Student: Which surface does this 71-residue minibinder cover on its target, archaeal elongation factor 1-beta?

The target sequence is: MGIAAVKIKIMPTSPEVDLERIEETAKELVESMGGKNCNFEEEPIAFGLKAIIAFFAWPEELELEDLEDSLNSIEDVSSIQVIDMRRALG

The starting binder is: SNPFFRRIVDLMLNDPDEFARVVAEGYRPEGEGLTPEEYLNNVFLIAEMFFGVKADDRAEELLRKLKEALQ

Co-folded model of the target and the binder:
């Protein structure tokens, strides 16, 4: 019944990738699989490479594994890391 | 696969003075809000994630050289 606040780091394959396209695809995946209020920040890493940080609400009864697999399959994504997952006040 | 990232990793392993110079050149325009140590840790992250290479016991020397290059 509870909701988790999830933060996921998405690493692109190169500095030249279209971050907005990855964000749009990631948002659609998150929201189609049960997440809500998916938003993004971009975190500069180095040498023009930026990570995308996705923030969304996720039902605690759902596992993240299928979402992680789907996010890893997005074109131009190198890796996915769940960096925070906390119970949201409910 | 990115040739620039491969070059940076090669420098990290084989030419620490040039590595520090190149990293300092990246830090100046991109490092706003980050300490040199935090930026260097991001470079180490690239090395590990794309090439499986760790800085290990090089990290302290590379930080010192980076700070020198930024002065």
């Amino acid at each position: 019944m509870g909701i988790a606040a999830v933060k996921i780091k998405i690493m692109p394959t190169s500095p030249e990738v279209d971050l907005e396209r990855i964000e749009e695809t990631a948002k659609e995946l998150v929201e189609s699989m049960g997440g809500k209020n998916c938003n993004f920040e971009e975190e500069p890493i180095a040498f023009g490479l930026k990570a995308i940080i996705a923030f969304f609400a996720w039902p605690e009864e759902l596992e993240l594994e299928d979402l992680e697999d789907s996010l890893n399959s997005i074109e131009d994504v190198s890796s996915i890391q769940v960096i925070d997952m906390r119970r949201a006040l409910g | 696969s990115n040739p620039f990232f491969r070059r940076i990793v090669d420098l990290m392993l084989n030419d620490p003075d040039e590595f520090a110079r190149v990293v300092a050149e990246g830090y100046r325009p991109e490092g706003e809000g980050l300490t040199p140590e935090e930026y260097l840790n991001n470079v180490f992250l690239i090395a590990e994630m794309f090439f499986g290479v760790k800085a290990d016991d090089r990290a302290e020397e590379l930080l010192r050289k980076l700070k020198e290059a930024l002065q």

Tutor: It covers a patch of strands and loops, including the target's K9 to P15, I45 to L49, and the area around S78. Side chains from three binder helices gather around F47, in a target loop. All structures and changes in binding here are computed, not measured.

Student: Each trial is compared with the parent, the best design so far. What comes of V to I at position 22 together with L to E at position 45?

Tutor: Predicted affinity increases, and this becomes the parent. In binder helix 3, L45 has no stable target contact, whereas E45 forms a salt bridge with the target's K9. Position 22, in helix 2, only grazes the target's F47 either way. The charge pair is the likelier explanation, though the trial doesn't separate the substitutions.

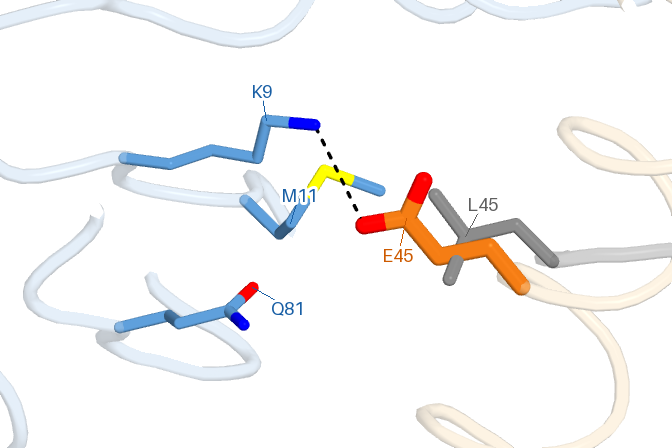
L to E at position 45, with the old side chain gray, the new one orange, and target residues K9, M11 and Q81 blue. Dashes in these pictures mark polar contacts in a single prediction; the description keeps to bonds found in a majority of the models.

Student: What about E to K at position 45?

Tutor: That is predicted to diminish binding, so E45 stays. The salt bridge gives way to a positive charge beside the target's positive K9, which suggests repulsion. Elsewhere, binder I46 gains contact with target A46, while binder F50 loses target S78.

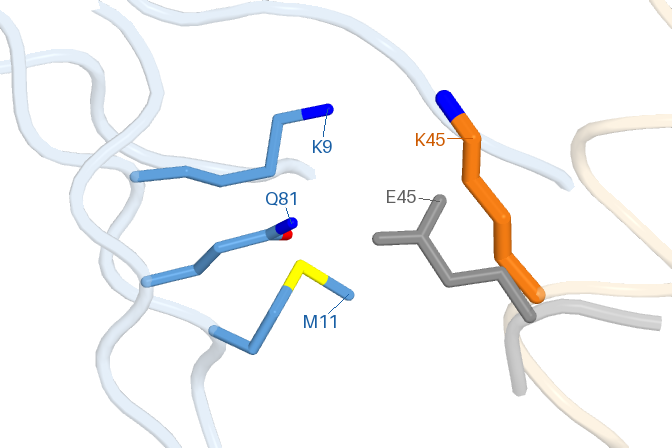
E to K at position 45, with target residues K9, M11 and Q81.

Student: How does F to H at position 4 fare?

Tutor: It is predicted to be very damaging. The parent's F4, in helix 1, rests against the target's F47, but the variant can't be placed reliably on the target. Histidine keeps a ring but is smaller and more polar, so it probably makes a poor partner for that hydrophobic side chain.

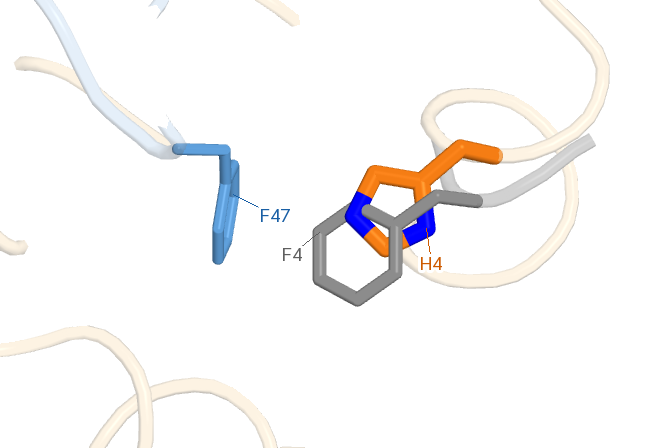
F to H at position 4, with target residue F47.

Student: And F to N at position 4?

Tutor: Predicted affinity decreases sharply, and again no trustworthy binding arrangement emerges. Asparagine offers a small polar amide where phenylalanine offers the target's F47 a broad nonpolar face. Both replacements suggest that this face matters, and the parent keeps F4.

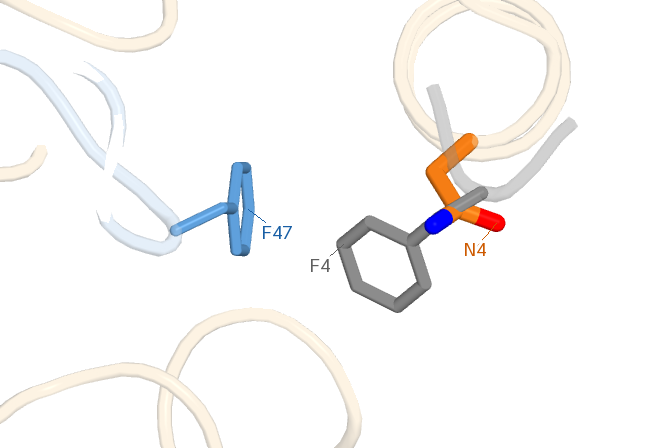
F to N at position 4, with target residue F47.

Student: What happens with I to M at position 46?

Tutor: It is expected to hurt, so I46 remains. This helix 3 isoleucine sits against the target's I45 and L49, while methionine meets F47 instead. Binder E32 picks up target P44, but binder E30 loses its packing against F47 and its hydrogen bonds to the F47 and G48 backbone. The longer side chain may disturb how that loop is held.

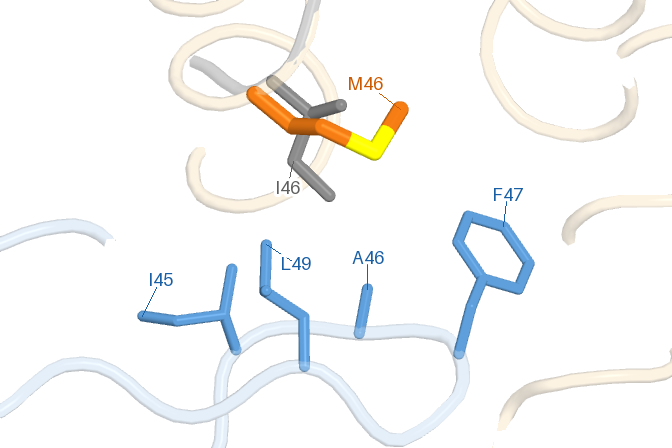
I to M at position 46, with target residues I45, A46, F47 and L49.

Student: What of V to F at position 23 with V to F at position 43?

Tutor: The pair is predicted to be very harmful and is dropped. In the parent, V23 in helix 2 just brushes the target's F47, and V43 in helix 3 presses against it. The variant has no dependable placement. Added rings might crowd the space F47 occupies, but neither can be blamed alone.

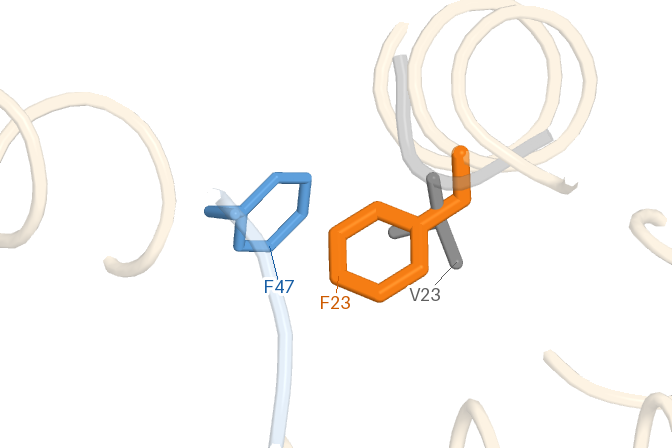
V to F at position 23, with the variant laid onto the parent's pose and target residue F47 drawn.

Student: And V to Y at position 43, by itself?

Tutor: That is predicted to diminish binding greatly, so V43 stays. Valine's contact with the target's F47 gives way to an uncertain complex. Tyrosine is plausibly too bulky here, which would also fit the result with phenylalanine at this position.

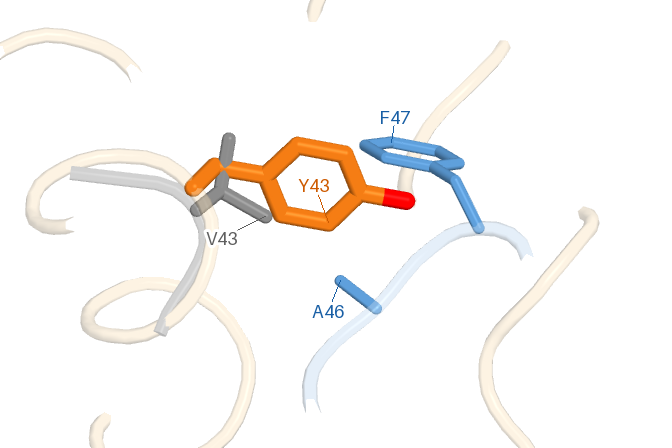
V to Y at position 43, overlaid on the parent's pose, with target residues A46 and F47.

Student: How about M to I at position 49 plus F to I at position 50?

Tutor: Together they are expected to hurt badly, and neither is kept. In the parent's helix 3, M49 lies against the target's M11 and S79, and F50 against its T13, L49 and S78. The variant's placement is unresolved. Isoleucine is hydrophobic too, so its shorter reach or its branching near the backbone may be the trouble, at either position or both.

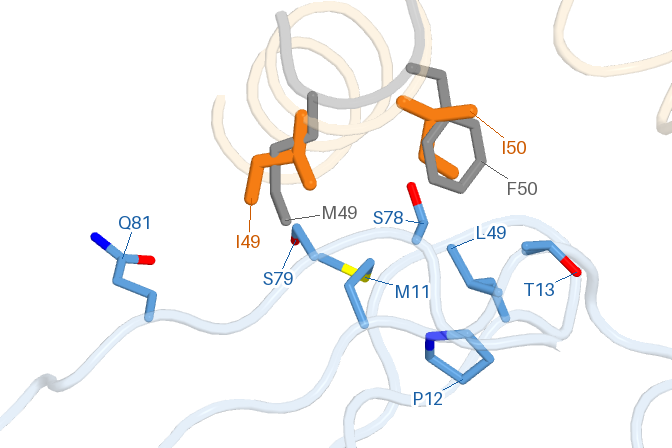
M to I at position 49 and F to I at position 50, with target residues including M11, T13, L49, S78 and S79.

Student: What does I to D at position 22 do?

Tutor: Predicted affinity decreases, and I22 is retained. Both side chains only skim the target's F47, so the contacts don't explain it. Aspartate might be unfavorable in nonpolar surroundings, or might weaken helix 2.

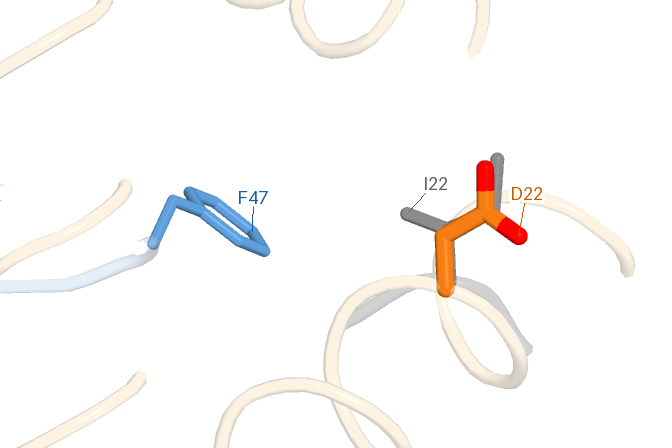
I to D at position 22, with target residue F47.

Student: What about F to M at position 50?

Tutor: It is predicted to boost binding greatly, giving a new parent. M50 keeps contact with the target's T13 and L49 and exchanges S78 for M11. Its binder neighbor M49 gains packing against target K9 and I80, plus a backbone hydrogen bond to S79, although binder I8 eases away from target F47. A flexible, unbranched side chain may let helix 3 settle better against the strands than a rigid ring or branched isoleucine does.

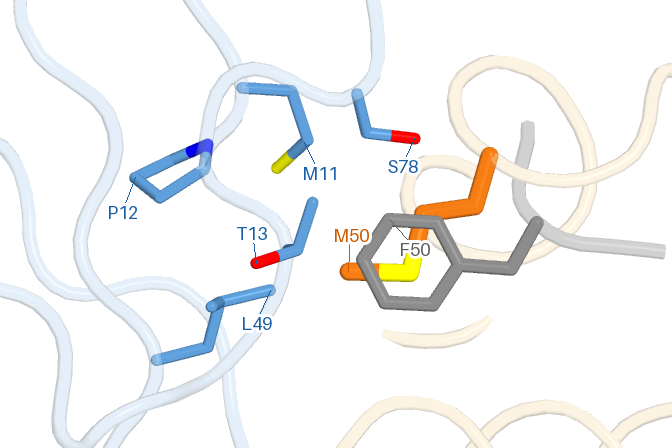
F to M at position 50, with target residues M11, P12, T13, L49 and S78.

Student: What follows from G to H at position 26 with A to P at position 55?

Tutor: They are predicted to be harmless, leaving binding about the same, so the parent is unchanged. In helix 2, H26 leans on the target's F47, which glycine hardly reaches. Position 55, in a loop, has no lasting target contact either way. Binder I8 and I46 also gain packing against target F47 and A46, respectively, so extra contacts needn't raise predicted affinity.

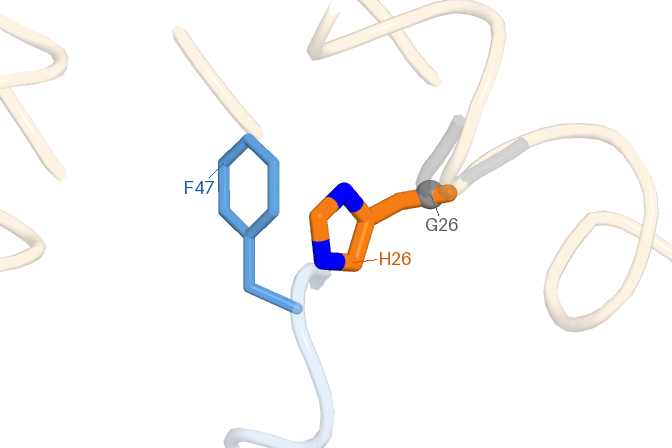
G to H at position 26, with target residue F47.

Student: And Y to V at position 39 with E to S at position 45?

Tutor: Predicted affinity decreases steeply, and the pair is discarded. In helix 3, V39 still touches the target's A46 but lacks tyrosine's hydrogen bond to the F47 backbone. S45 loses both the packing and the salt bridge with target K9. The binder also shifts: its N2 hydrogen-bonds to target S78, its F4 meets P15, its F5 leaves P15 and F47 for T13, and its I46 loses I45. The lost polar contacts probably help set the orientation, though their separate shares are unknown.

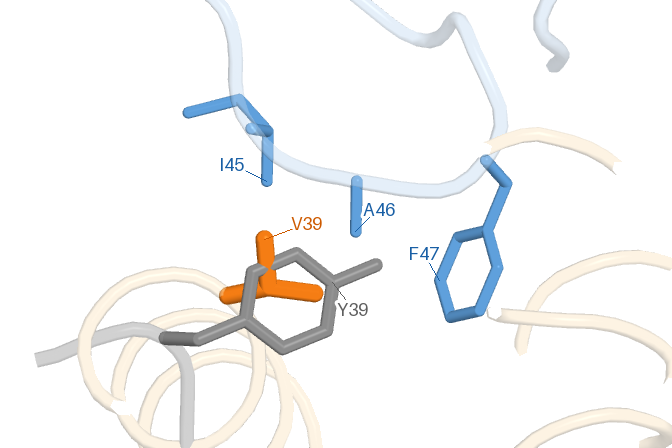
Y to V at position 39, with target residues I45, A46 and F47.

Student: How does F to Y at position 5 turn out?

Tutor: It is predicted to be highly damaging, so F5 stays. Either ring, projecting from helix 1, contacts the target's P15, F47 and L49, and the variant adds a contact between binder E32 and target P44. That doesn't account for the result. One possibility is the cost of burying a hydroxyl in a nonpolar patch.

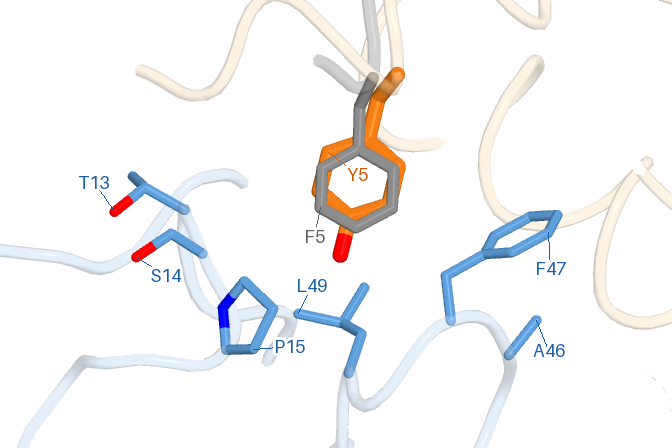
F to Y at position 5, with target residues including P15, F47 and L49.

Student: What does V to Y at position 43 do now that the parent carries M50?

Tutor: It is again expected to hurt severely and isn't kept. Valine nestles against the target's F47, while tyrosine yields no credible docked arrangement. M50 apparently does nothing to make room for a ring here.

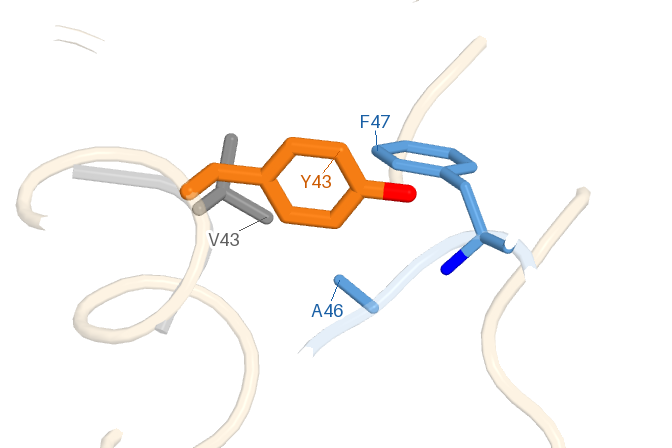
V to Y at position 43, superimposed on the parent's pose, with target residues A46 and F47.

Student: What about E to L at position 30?

Tutor: That is predicted to diminish binding sharply, so E30 remains. From helix 2, glutamate lies against the target's F47 and hydrogen-bonds to the backbone of F47 and G48. Leucine makes no persistent target contact. A carboxylate can accept hydrogen bonds from backbone NH groups and leucine's side chain cannot, so the loop probably loses an anchor.

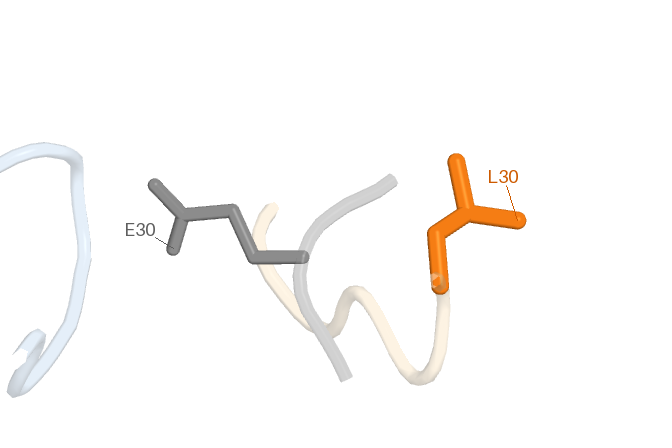
E to L at position 30, with the old binder laid onto the new pose and no target residue close enough to draw.

Student: And M to N at position 49?

Tutor: It is predicted to be harmful, and M49 is retained. Methionine contacts the target's K9, M11 and I80, with a backbone hydrogen bond to S79. Asparagine only rests against M11 and S79, and binder M50 loses M11 as well. A shorter, polar side chain seems less able to cover these strands.

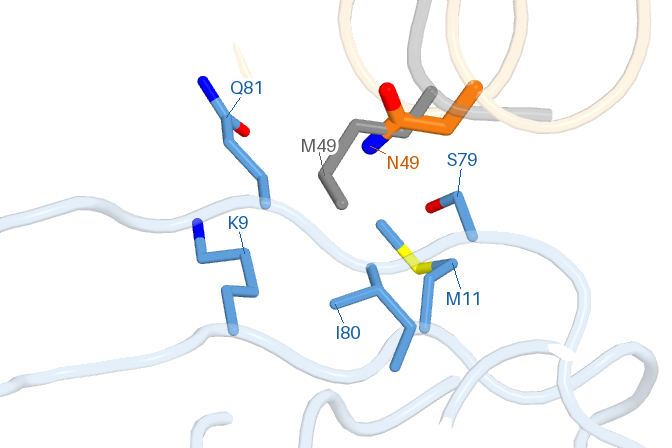
M to N at position 49, with target residues K9, M11, S79, I80 and Q81.

Student: What comes of F to A at position 4 with I to V at position 8?

Tutor: Predicted affinity decreases greatly, so the parent stands. In its helix 1, F4 sits against the target's F47 and I8 touches it only lightly. With both shortened, no reliable complex is predicted. Losing the ring is the likelier cause, given the other trials at position 4, but V8 may contribute.

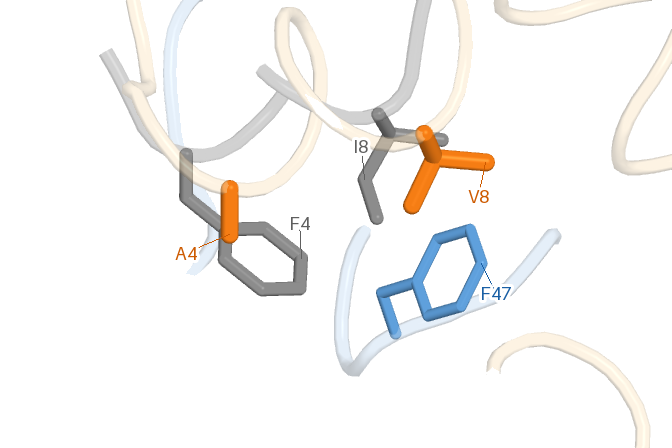
F to A at position 4 and I to V at position 8, with target residue F47.

Student: Which design is best overall?

Tutor: The one carrying V to I at position 22, L to E at position 45 and F to M at position 50. Together these are predicted to boost binding greatly over the start, and the interface is modelled with confidence.

Its sequence is: SNPFFRRIVDLMLNDPDEFARIVAEGYRPEGEGLTPEEYLNNVFEIAEMMFGVKADDRAEELLRKLKEALQ

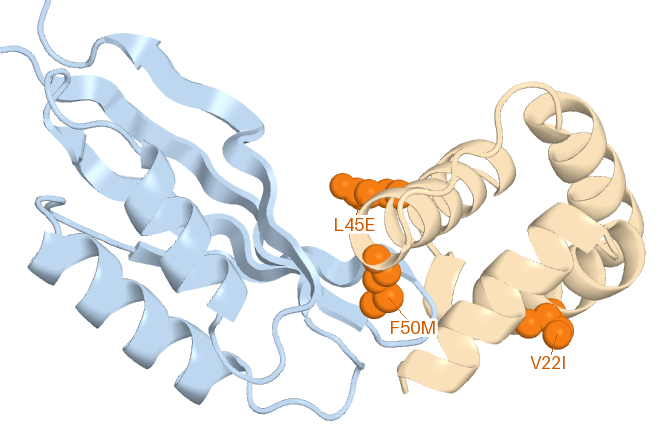
The whole final complex, with the target pale blue, the binder pale orange, and side chains that differ from the start as orange spheres.

Student: So what does this target want from a binder?

Tutor: The predictions favor a close-fitting nonpolar pocket around the target's F47, made from binder phenylalanines at 4 and 5, a small valine at 43 and a hydrophobic residue at 22. Beside it, binder I46 covers the target's I45 and L49. They also favor hydrogen bonds to this stretch of target backbone, most clearly from binder E30. Binder Y39 and N42 make such bonds too, though Y39 changes only in a pair and N42 is untested.

Over the strands, they favor glutamate at 45, facing the target's K9, and flexible methionines at 49 and 50, around its M11. They argue against polar replacements at 4, 5 or 49, aromatic bulk at 43, aspartate at 22, leucine at 30, methionine at 46, and a positive charge at 45.